User: What is the target, and where does the binder sit?

Model: It is a thioesterase domain-containing protein from Alphaproteobacteria, possibly just one domain of it. The binder, a 118-residue nanobody, covers a patch of strands and adjoining loops.

User: Here is the target: MTELSVTHPVVTRVAPAELGGPGAPLAEHCSAVAIAALREAVGAGFRMTSLALDVASHPLEDADVELTARIDKRARSIVFASVEARSGMRMVFSAQGLFSAASS

And the starting nanobody, numbered sequentially rather than by an antibody scheme: QVQLQESGGGLVQAGGSLRLSCAGSGRLDGRDALAWFRQAPGKEREFVSSIFRIGDSTVYRDSVKGRFTIARDNAANAVYLQMNSLKPEDTAVYYCAARDDALNREYWGQGTQVTVSS

How do they meet?

Model: All structures and outcomes here are computed predictions, not measurements. The target's Met89 lies against the binder's Ala33, Ala35, Phe37, Ala97, Arg99, Glu106 and Trp108. CDR2 reaches the target's Pro9, Arg13, Glu66 and Gly88, while CDR3 forms salt bridges with its Arg86 and Arg90. Each candidate is built on and compared with the reference, the best design so far.

User: Do S50N and R99A reduce the binder's affinity?

Model: Yes, predicted affinity falls sharply. In the reference, Ser50 hydrogen-bonds to the target's Gly88 backbone and Arg99 lies against its Met89. The candidate has no reliable pose, and neither replacement can be blamed individually.

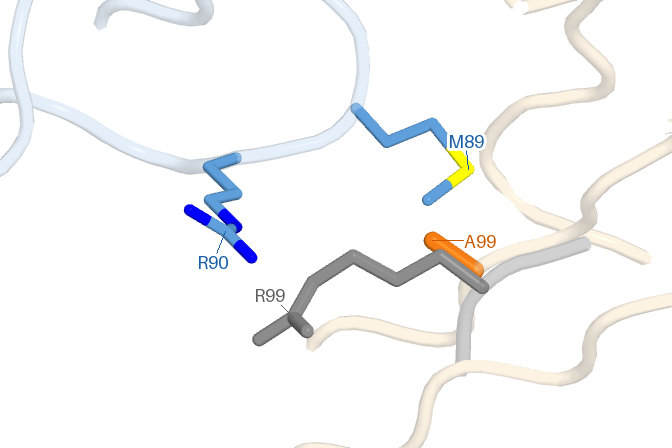
R99A near the target's Met89 and Arg90, with the old side chain gray, the new one orange and target residues blue. These views use one predicted model apiece and draw its polar contacts as dashes; the text counts only contacts that most of the models share.

User: Are G55Y and E106D favourable or unfavourable for binding?

Model: Favourable, as modelled, and this becomes the reference. Gly55 has no steady contact, whereas Tyr55 rests on the target's Pro9 and Thr68, plausibly burying more surface. The shorter Asp106 keeps the salt bridge to target Arg90. Binder Phe52 moves from Glu66 toward the target's Met89 loop, and binder Asp101 loses its bridge to Arg86.

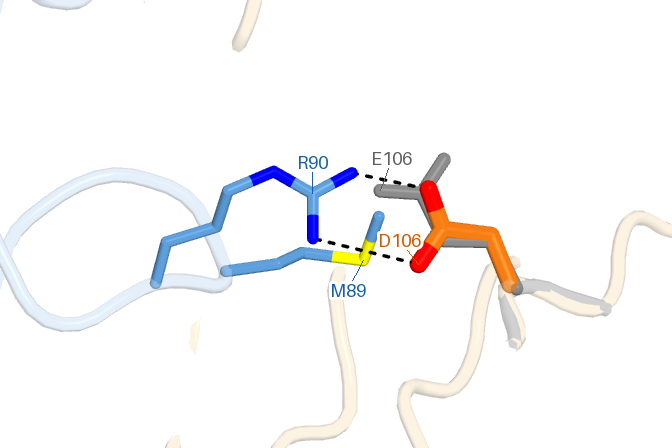
E106D by target Met89 and Arg90, with the old binder overlaid on the new pose.

User: If we make A33P and D106Y, do we lose affinity?

Model: Yes, expected affinity collapses, with no dependable pose. Both original residues touch the target's Met89. Proline may strain CDR1, and tyrosine cannot replace aspartate's charge pairing with target Arg90.

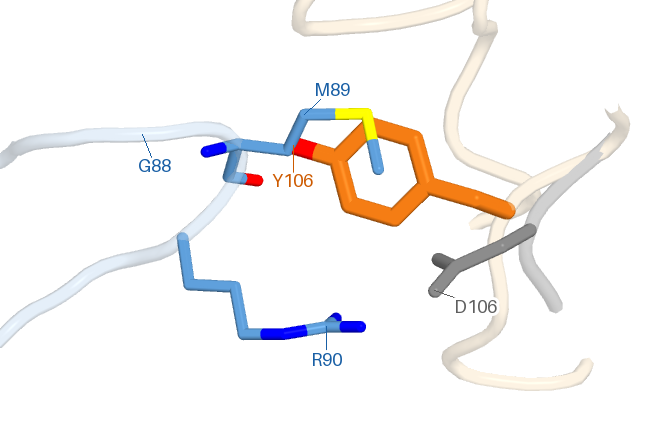
D106Y near target Gly88, Met89 and Arg90, overlaid on the earlier pose.

User: Do S50T and A97Y improve binding?

Model: No, predicted binding is far worse, and the placement becomes uncertain. Threonine retains a hydroxyl that could reach the target's Gly88, but adds a branch. Tyrosine may overfill the space where Ala97 meets target Met89.

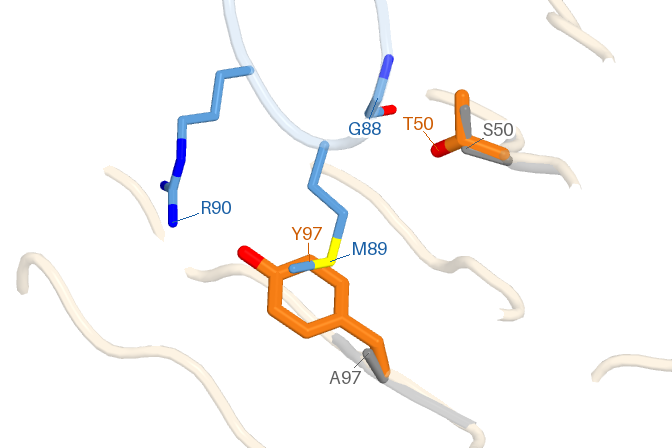
A97Y and S50T near target Gly88 and Met89, overlaid on the earlier pose.

User: Evaluate S50A, F52L, A97R and A98Q: better binder, worse, or equivalent?

Model: A much worse binder in the prediction, without a trustworthy pose. Ala50 cannot hydrogen-bond to the target's Gly88, Leu52 removes the ring lying along its Arg86 and Arg90, and Arg97 puts bulk and charge beside its Met89. Position 98 only grazes that methionine in the reference. Their effects cannot be separated.

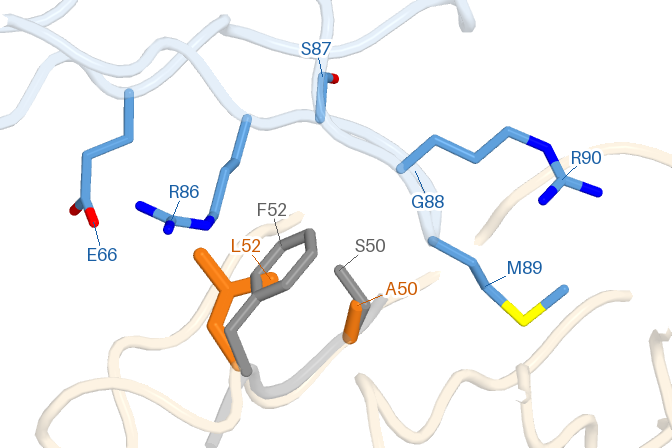
F52L and S50A near target Arg86, Gly88 and Met89, overlaid on the earlier pose.

User: Are A97P and D106N affinity-enhancing, affinity-reducing, or neutral?

Model: Strongly affinity-reducing, as computed, and no convincing pose emerges. Asparagine keeps aspartate's size but drops the charge that pairs with target Arg90. Proline may distort the strand that presents position 97 to target Met89.

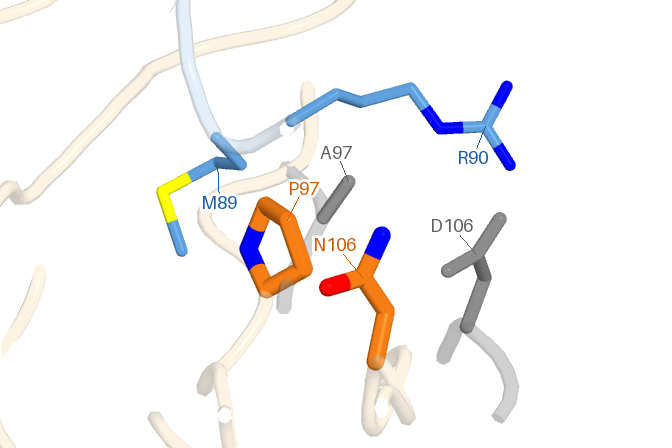
D106N and A97P near target Met89 and Arg90.

User: Do Y55F and S57D reduce affinity?

Model: No, predicted affinity holds about steady, so the reference stays. The pose shifts, taking the ring at 55 from the target's Pro9 and Thr68 to its Arg70, Ser82 and Glu84. Asp57 trades serine's hydrogen bond to target Glu66 for salt bridges with Arg70 and Arg86. Binder Phe47 leaves target Glu61 and Ala63, so gains and losses may cancel.

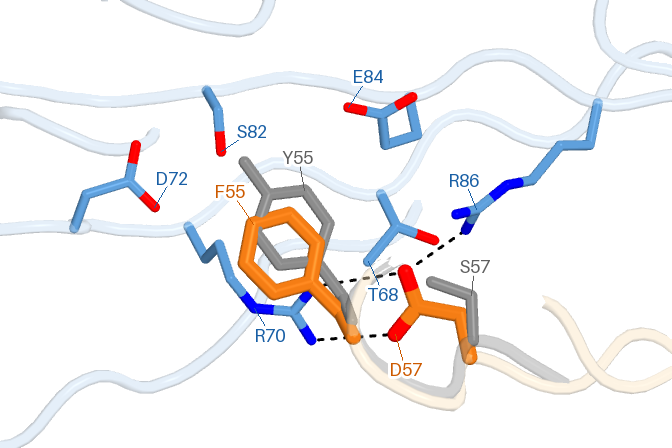
Y55F and S57D by target Arg70, Glu84 and Arg86, with the old binder overlaid on the new pose.

User: Are R99K and D106H favourable or unfavourable?

Model: Very unfavourable in the prediction. Lys99 and His106 still touch the target's Met89, but both lose its Arg90, including the salt bridge from 106. Binder Phe52 also leaves Arg90, and Trp108 leaves Met89, suggesting a looser grip on this loop.

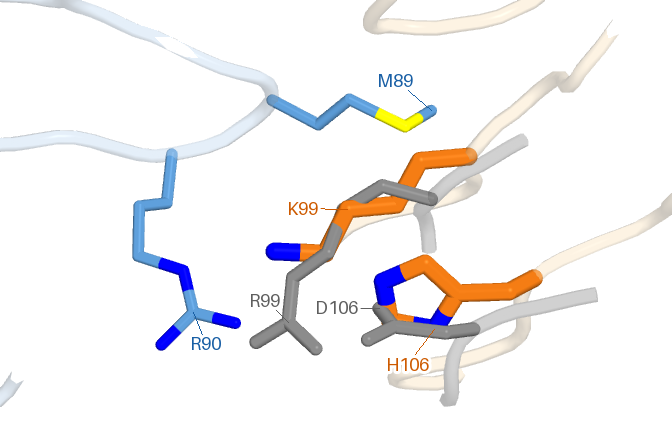
R99K and D106H beside target Met89 and Arg90.

User: Do we lose affinity with Y55S and A98W?

Model: Yes, modelled affinity falls. Ser55 hydrogen-bonds to the target's Glu66 but gives up the ring's contact with Pro9 and Thr68, probably a poor exchange. Trp98, like alanine, only brushes target Met89. Binder Phe52 slips off Met89 and Arg90, although Asp101 regains its bridge to target Arg86.

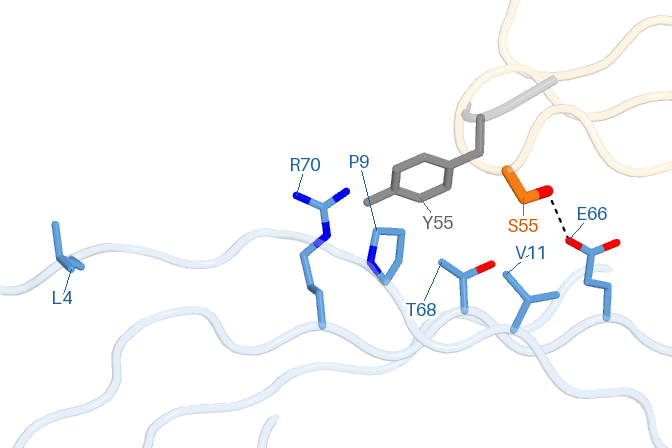
Y55S near target Pro9, Glu66 and Thr68.

User: Do F52K and R99K improve binding?

Model: No, predicted binding is much poorer, with no settled pose. Lysine replaces a ring lying against the target's Arg86 and Arg90, which may repel it. Position 99, next to target Met89 and Arg90, stays positive.

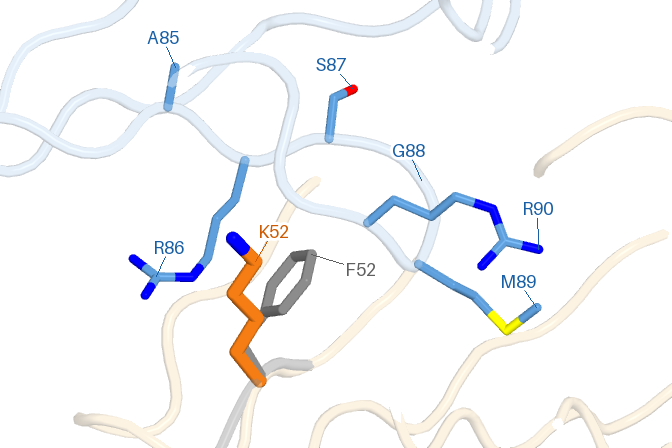
F52K near target Arg86, Met89 and Arg90, overlaid on the earlier pose.

User: With V59S and R99Q, is the binder better, worse, or equivalent?

Model: Far worse, as computed, and it cannot be placed reliably. Serine removes valine's nonpolar contact with target Ser87. Glutamine removes a positive charge beside target Arg90, which might seem helpful, so the old contacts do not fully explain this.

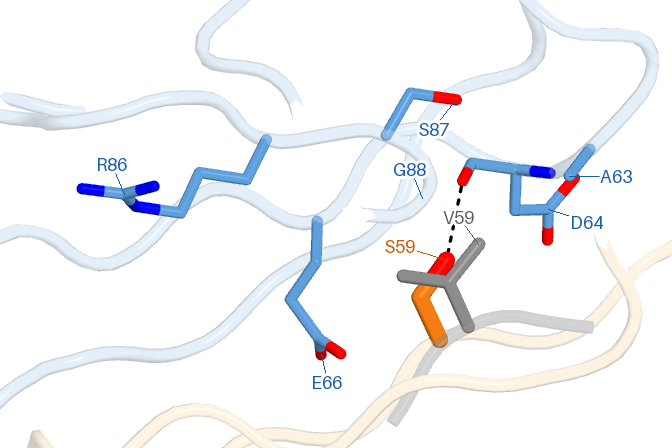
V59S near target Glu66 and Ser87.

User: How would you categorise R31L, S50N, F52M and I54V?

Model: Affinity-enhancing in the prediction, giving a new reference with a shifted pose. Asn50 keeps the hydrogen bond to the target's Gly88 backbone and adds one to Glu66, as its amide can bond at two points. Met52 leaves the target's Met89 loop for Val11 and Glu66, retaining Arg86. Val54 leaves Arg86 and skims the target around Pro9, whose backbone now bonds to binder Tyr55. Position 31 has no steady contact either way. S50N also appears in an earlier, poorer candidate, so its value may depend on its companions.

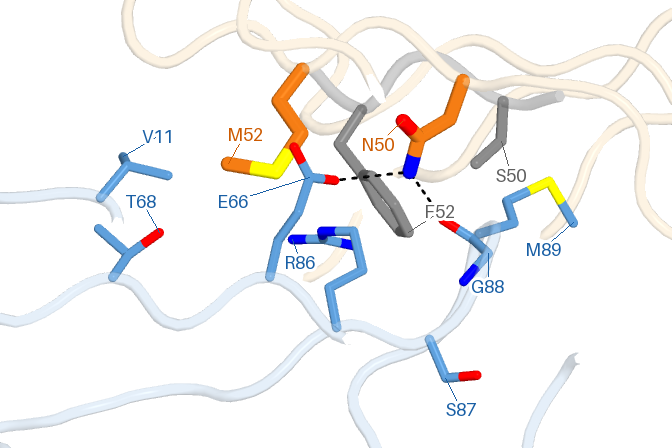
F52M and S50N by target Val11, Glu66, Arg86 and Gly88.

User: Do D32M and D101N reduce affinity?

Model: Yes, expected affinity drops steeply and the pose becomes unreliable. Asp101 forms a salt bridge with the target's Arg86 and touches Met91, while Asp32 sits at Arg86's edge. Removing both acids probably leaves that arginine without a charge partner in these loops.

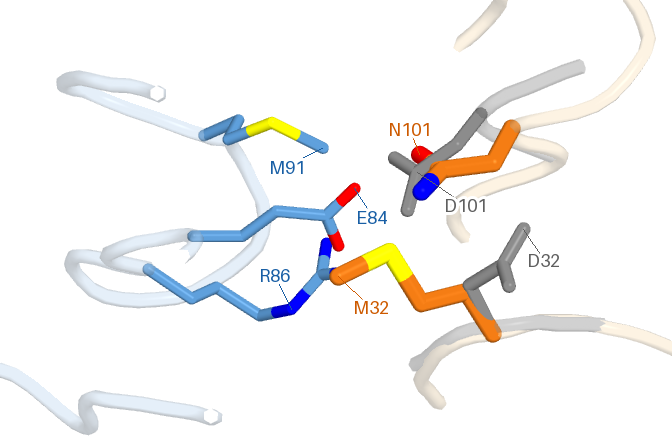
D101N and D32M near target Arg86 and Met91, overlaid on the earlier pose.

User: Are N50H, Y55D, S57Y and R99Q favourable or unfavourable?

Model: Highly unfavourable, as modelled, with no credible pose. Asp55 removes the ring covering the target's Pro9 and Val11, and Tyr57 may be too large where serine bonds to its Arg13 and Glu66. Contacts from 50 to target Glu66 and Gly88, and from 99 to Met89 and Arg90, are also at stake, so no single cause stands out.

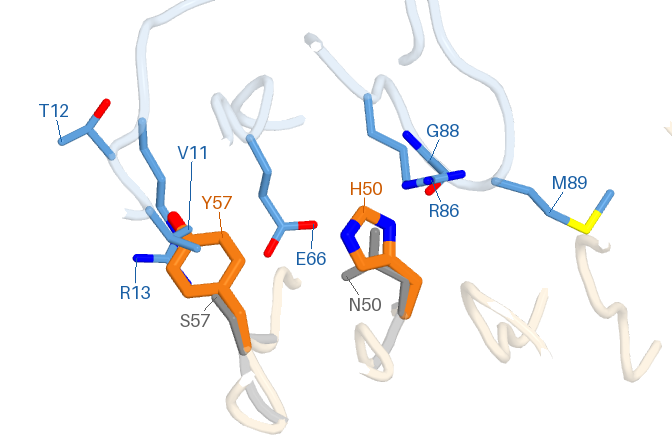
S57Y and N50H near target Arg13, Glu66 and Gly88, overlaid on the earlier pose.

User: If we make A98Y and R99N, do we lose affinity?

Model: No, we gain it in the prediction, and this becomes the reference. Asn99 keeps arginine's contacts with the target's Met89 and Arg90 without the like-charge pairing. Tyr98 still only grazes Met89. Binder Asp32 gains a salt bridge to target Arg86, and Asn104 a hydrogen bond to target His58. Charge relief may help, but candidates with alanine or glutamine at 99 fare badly, so it is no guarantee.

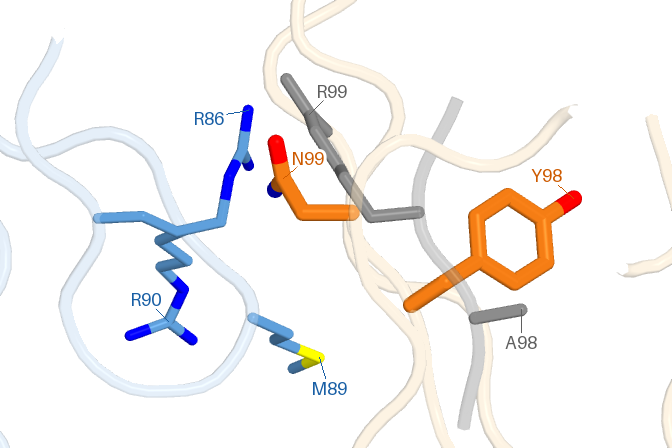
R99N and A98Y near target Arg86, Met89 and Arg90.

User: Do A97N and Y98M improve binding?

Model: No, predicted binding is far weaker, and no firm pose appears. Position 98 has little target contact to lose, which casts suspicion on Asn97, a larger, polar group against the target's nonpolar Met89.

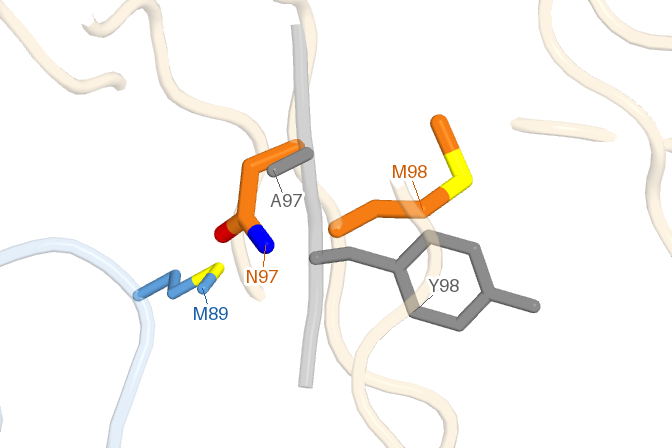
A97N and Y98M near target Met89, overlaid on the earlier pose.

User: Do A97T and D101S give a better, worse, or equivalent binder?

Model: A worse one, as computed. Thr97 still meets the target's Met89, and binder Ala33 and Ala35 join it. Ser101, however, loses the salt bridge to target Arg86 and most contact with Met91, the likelier cost.

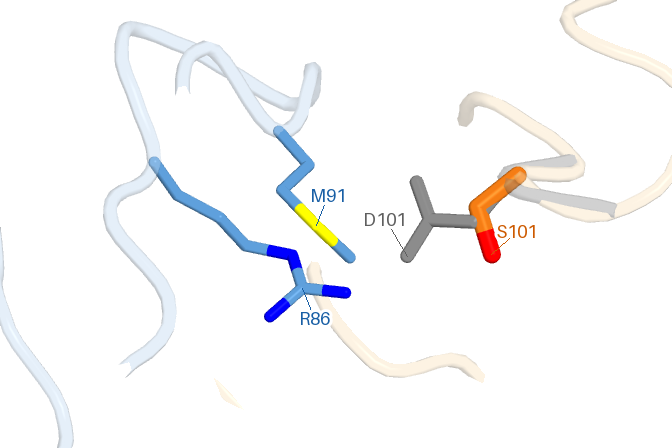
D101S near target Arg86 and Met91.

User: Which category fits N50L, S57K, Y98F and D106Y?

Model: Strongly affinity-reducing in the prediction, with the placement unresolved. Leu50 cannot make asparagine's hydrogen bonds to the target's Glu66 and Gly88, Lys57 brings positive charge toward its Arg13, and Tyr106 forfeits the charge pairing with Arg90. Any could matter more than the hydroxyl lost at 98.

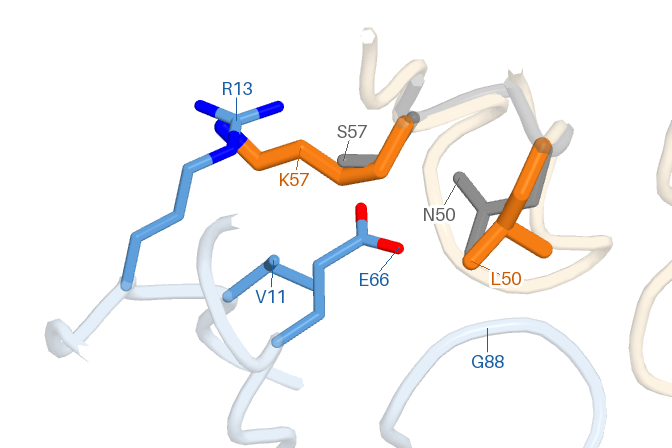
S57K and N50L near target Arg13, Glu66 and Gly88, overlaid on the earlier pose.

User: Do D32E, N50H, M52L and D106T reduce affinity?

Model: Yes, predicted affinity decreases. His50 preserves both hydrogen bonds, and Leu52 still rests on the target's Glu66. But Glu32 merely touches target Arg86, and Thr106 offers Arg90 only a hydrogen bond. Losing both salt bridges, along with binder Asn104's bond to target His58, plausibly explains the decline.

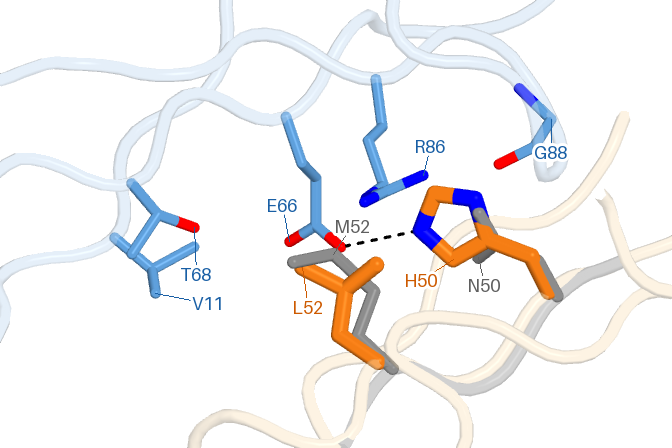
N50H and M52L by target Glu66, Arg86 and Gly88.

User: Which design comes out best overall?

Model: The reference carrying R31L, S50N, F52M, I54V, G55Y, A98Y, R99N and E106D. Its predicted binding is far better than the start's, with a confidently modelled interface.

Its sequence is: QVQLQESGGGLVQAGGSLRLSCAGSGRLDGLDALAWFRQAPGKEREFVSNIMRVYDSTVYRDSVKGRFTIARDNAANAVYLQMNSLKPEDTAVYYCAYNDDALNRDYWGQGTQVTVSS

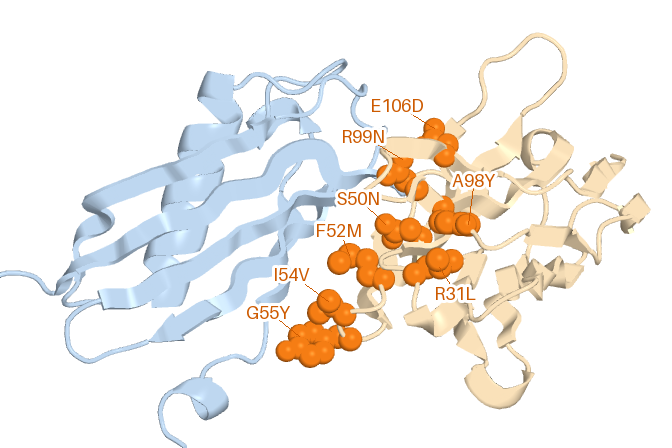
The final complex, with the target pale blue, the binder pale orange and side chains differing from the start as orange spheres.

User: What does this target want from a binder?

Model: The predictions favour surrounding the target's Met89 with the binder's Phe37, Trp108, Asn99 and a small Ala97, while Phe47 covers target Glu61, Ala63 and Gly88. They favour aspartates at binder positions 32 and 101 for target Arg86, and at 106 for Arg90.

In CDR2, they favour a hydrogen-bonding Asn50 between target Glu66 and Gly88, a small polar Ser57 between Arg13 and Glu66, and Met52 against Glu66. Val54 and an aromatic residue at 55 cover the target's Pro9 and Val11.

They disfavour bulk, polarity or proline at binder position 97, removing the acids at 101 or 106, and lysines near the target's arginines. Because every candidate combines replacements, these preferences are inferences from combinations rather than isolated effects.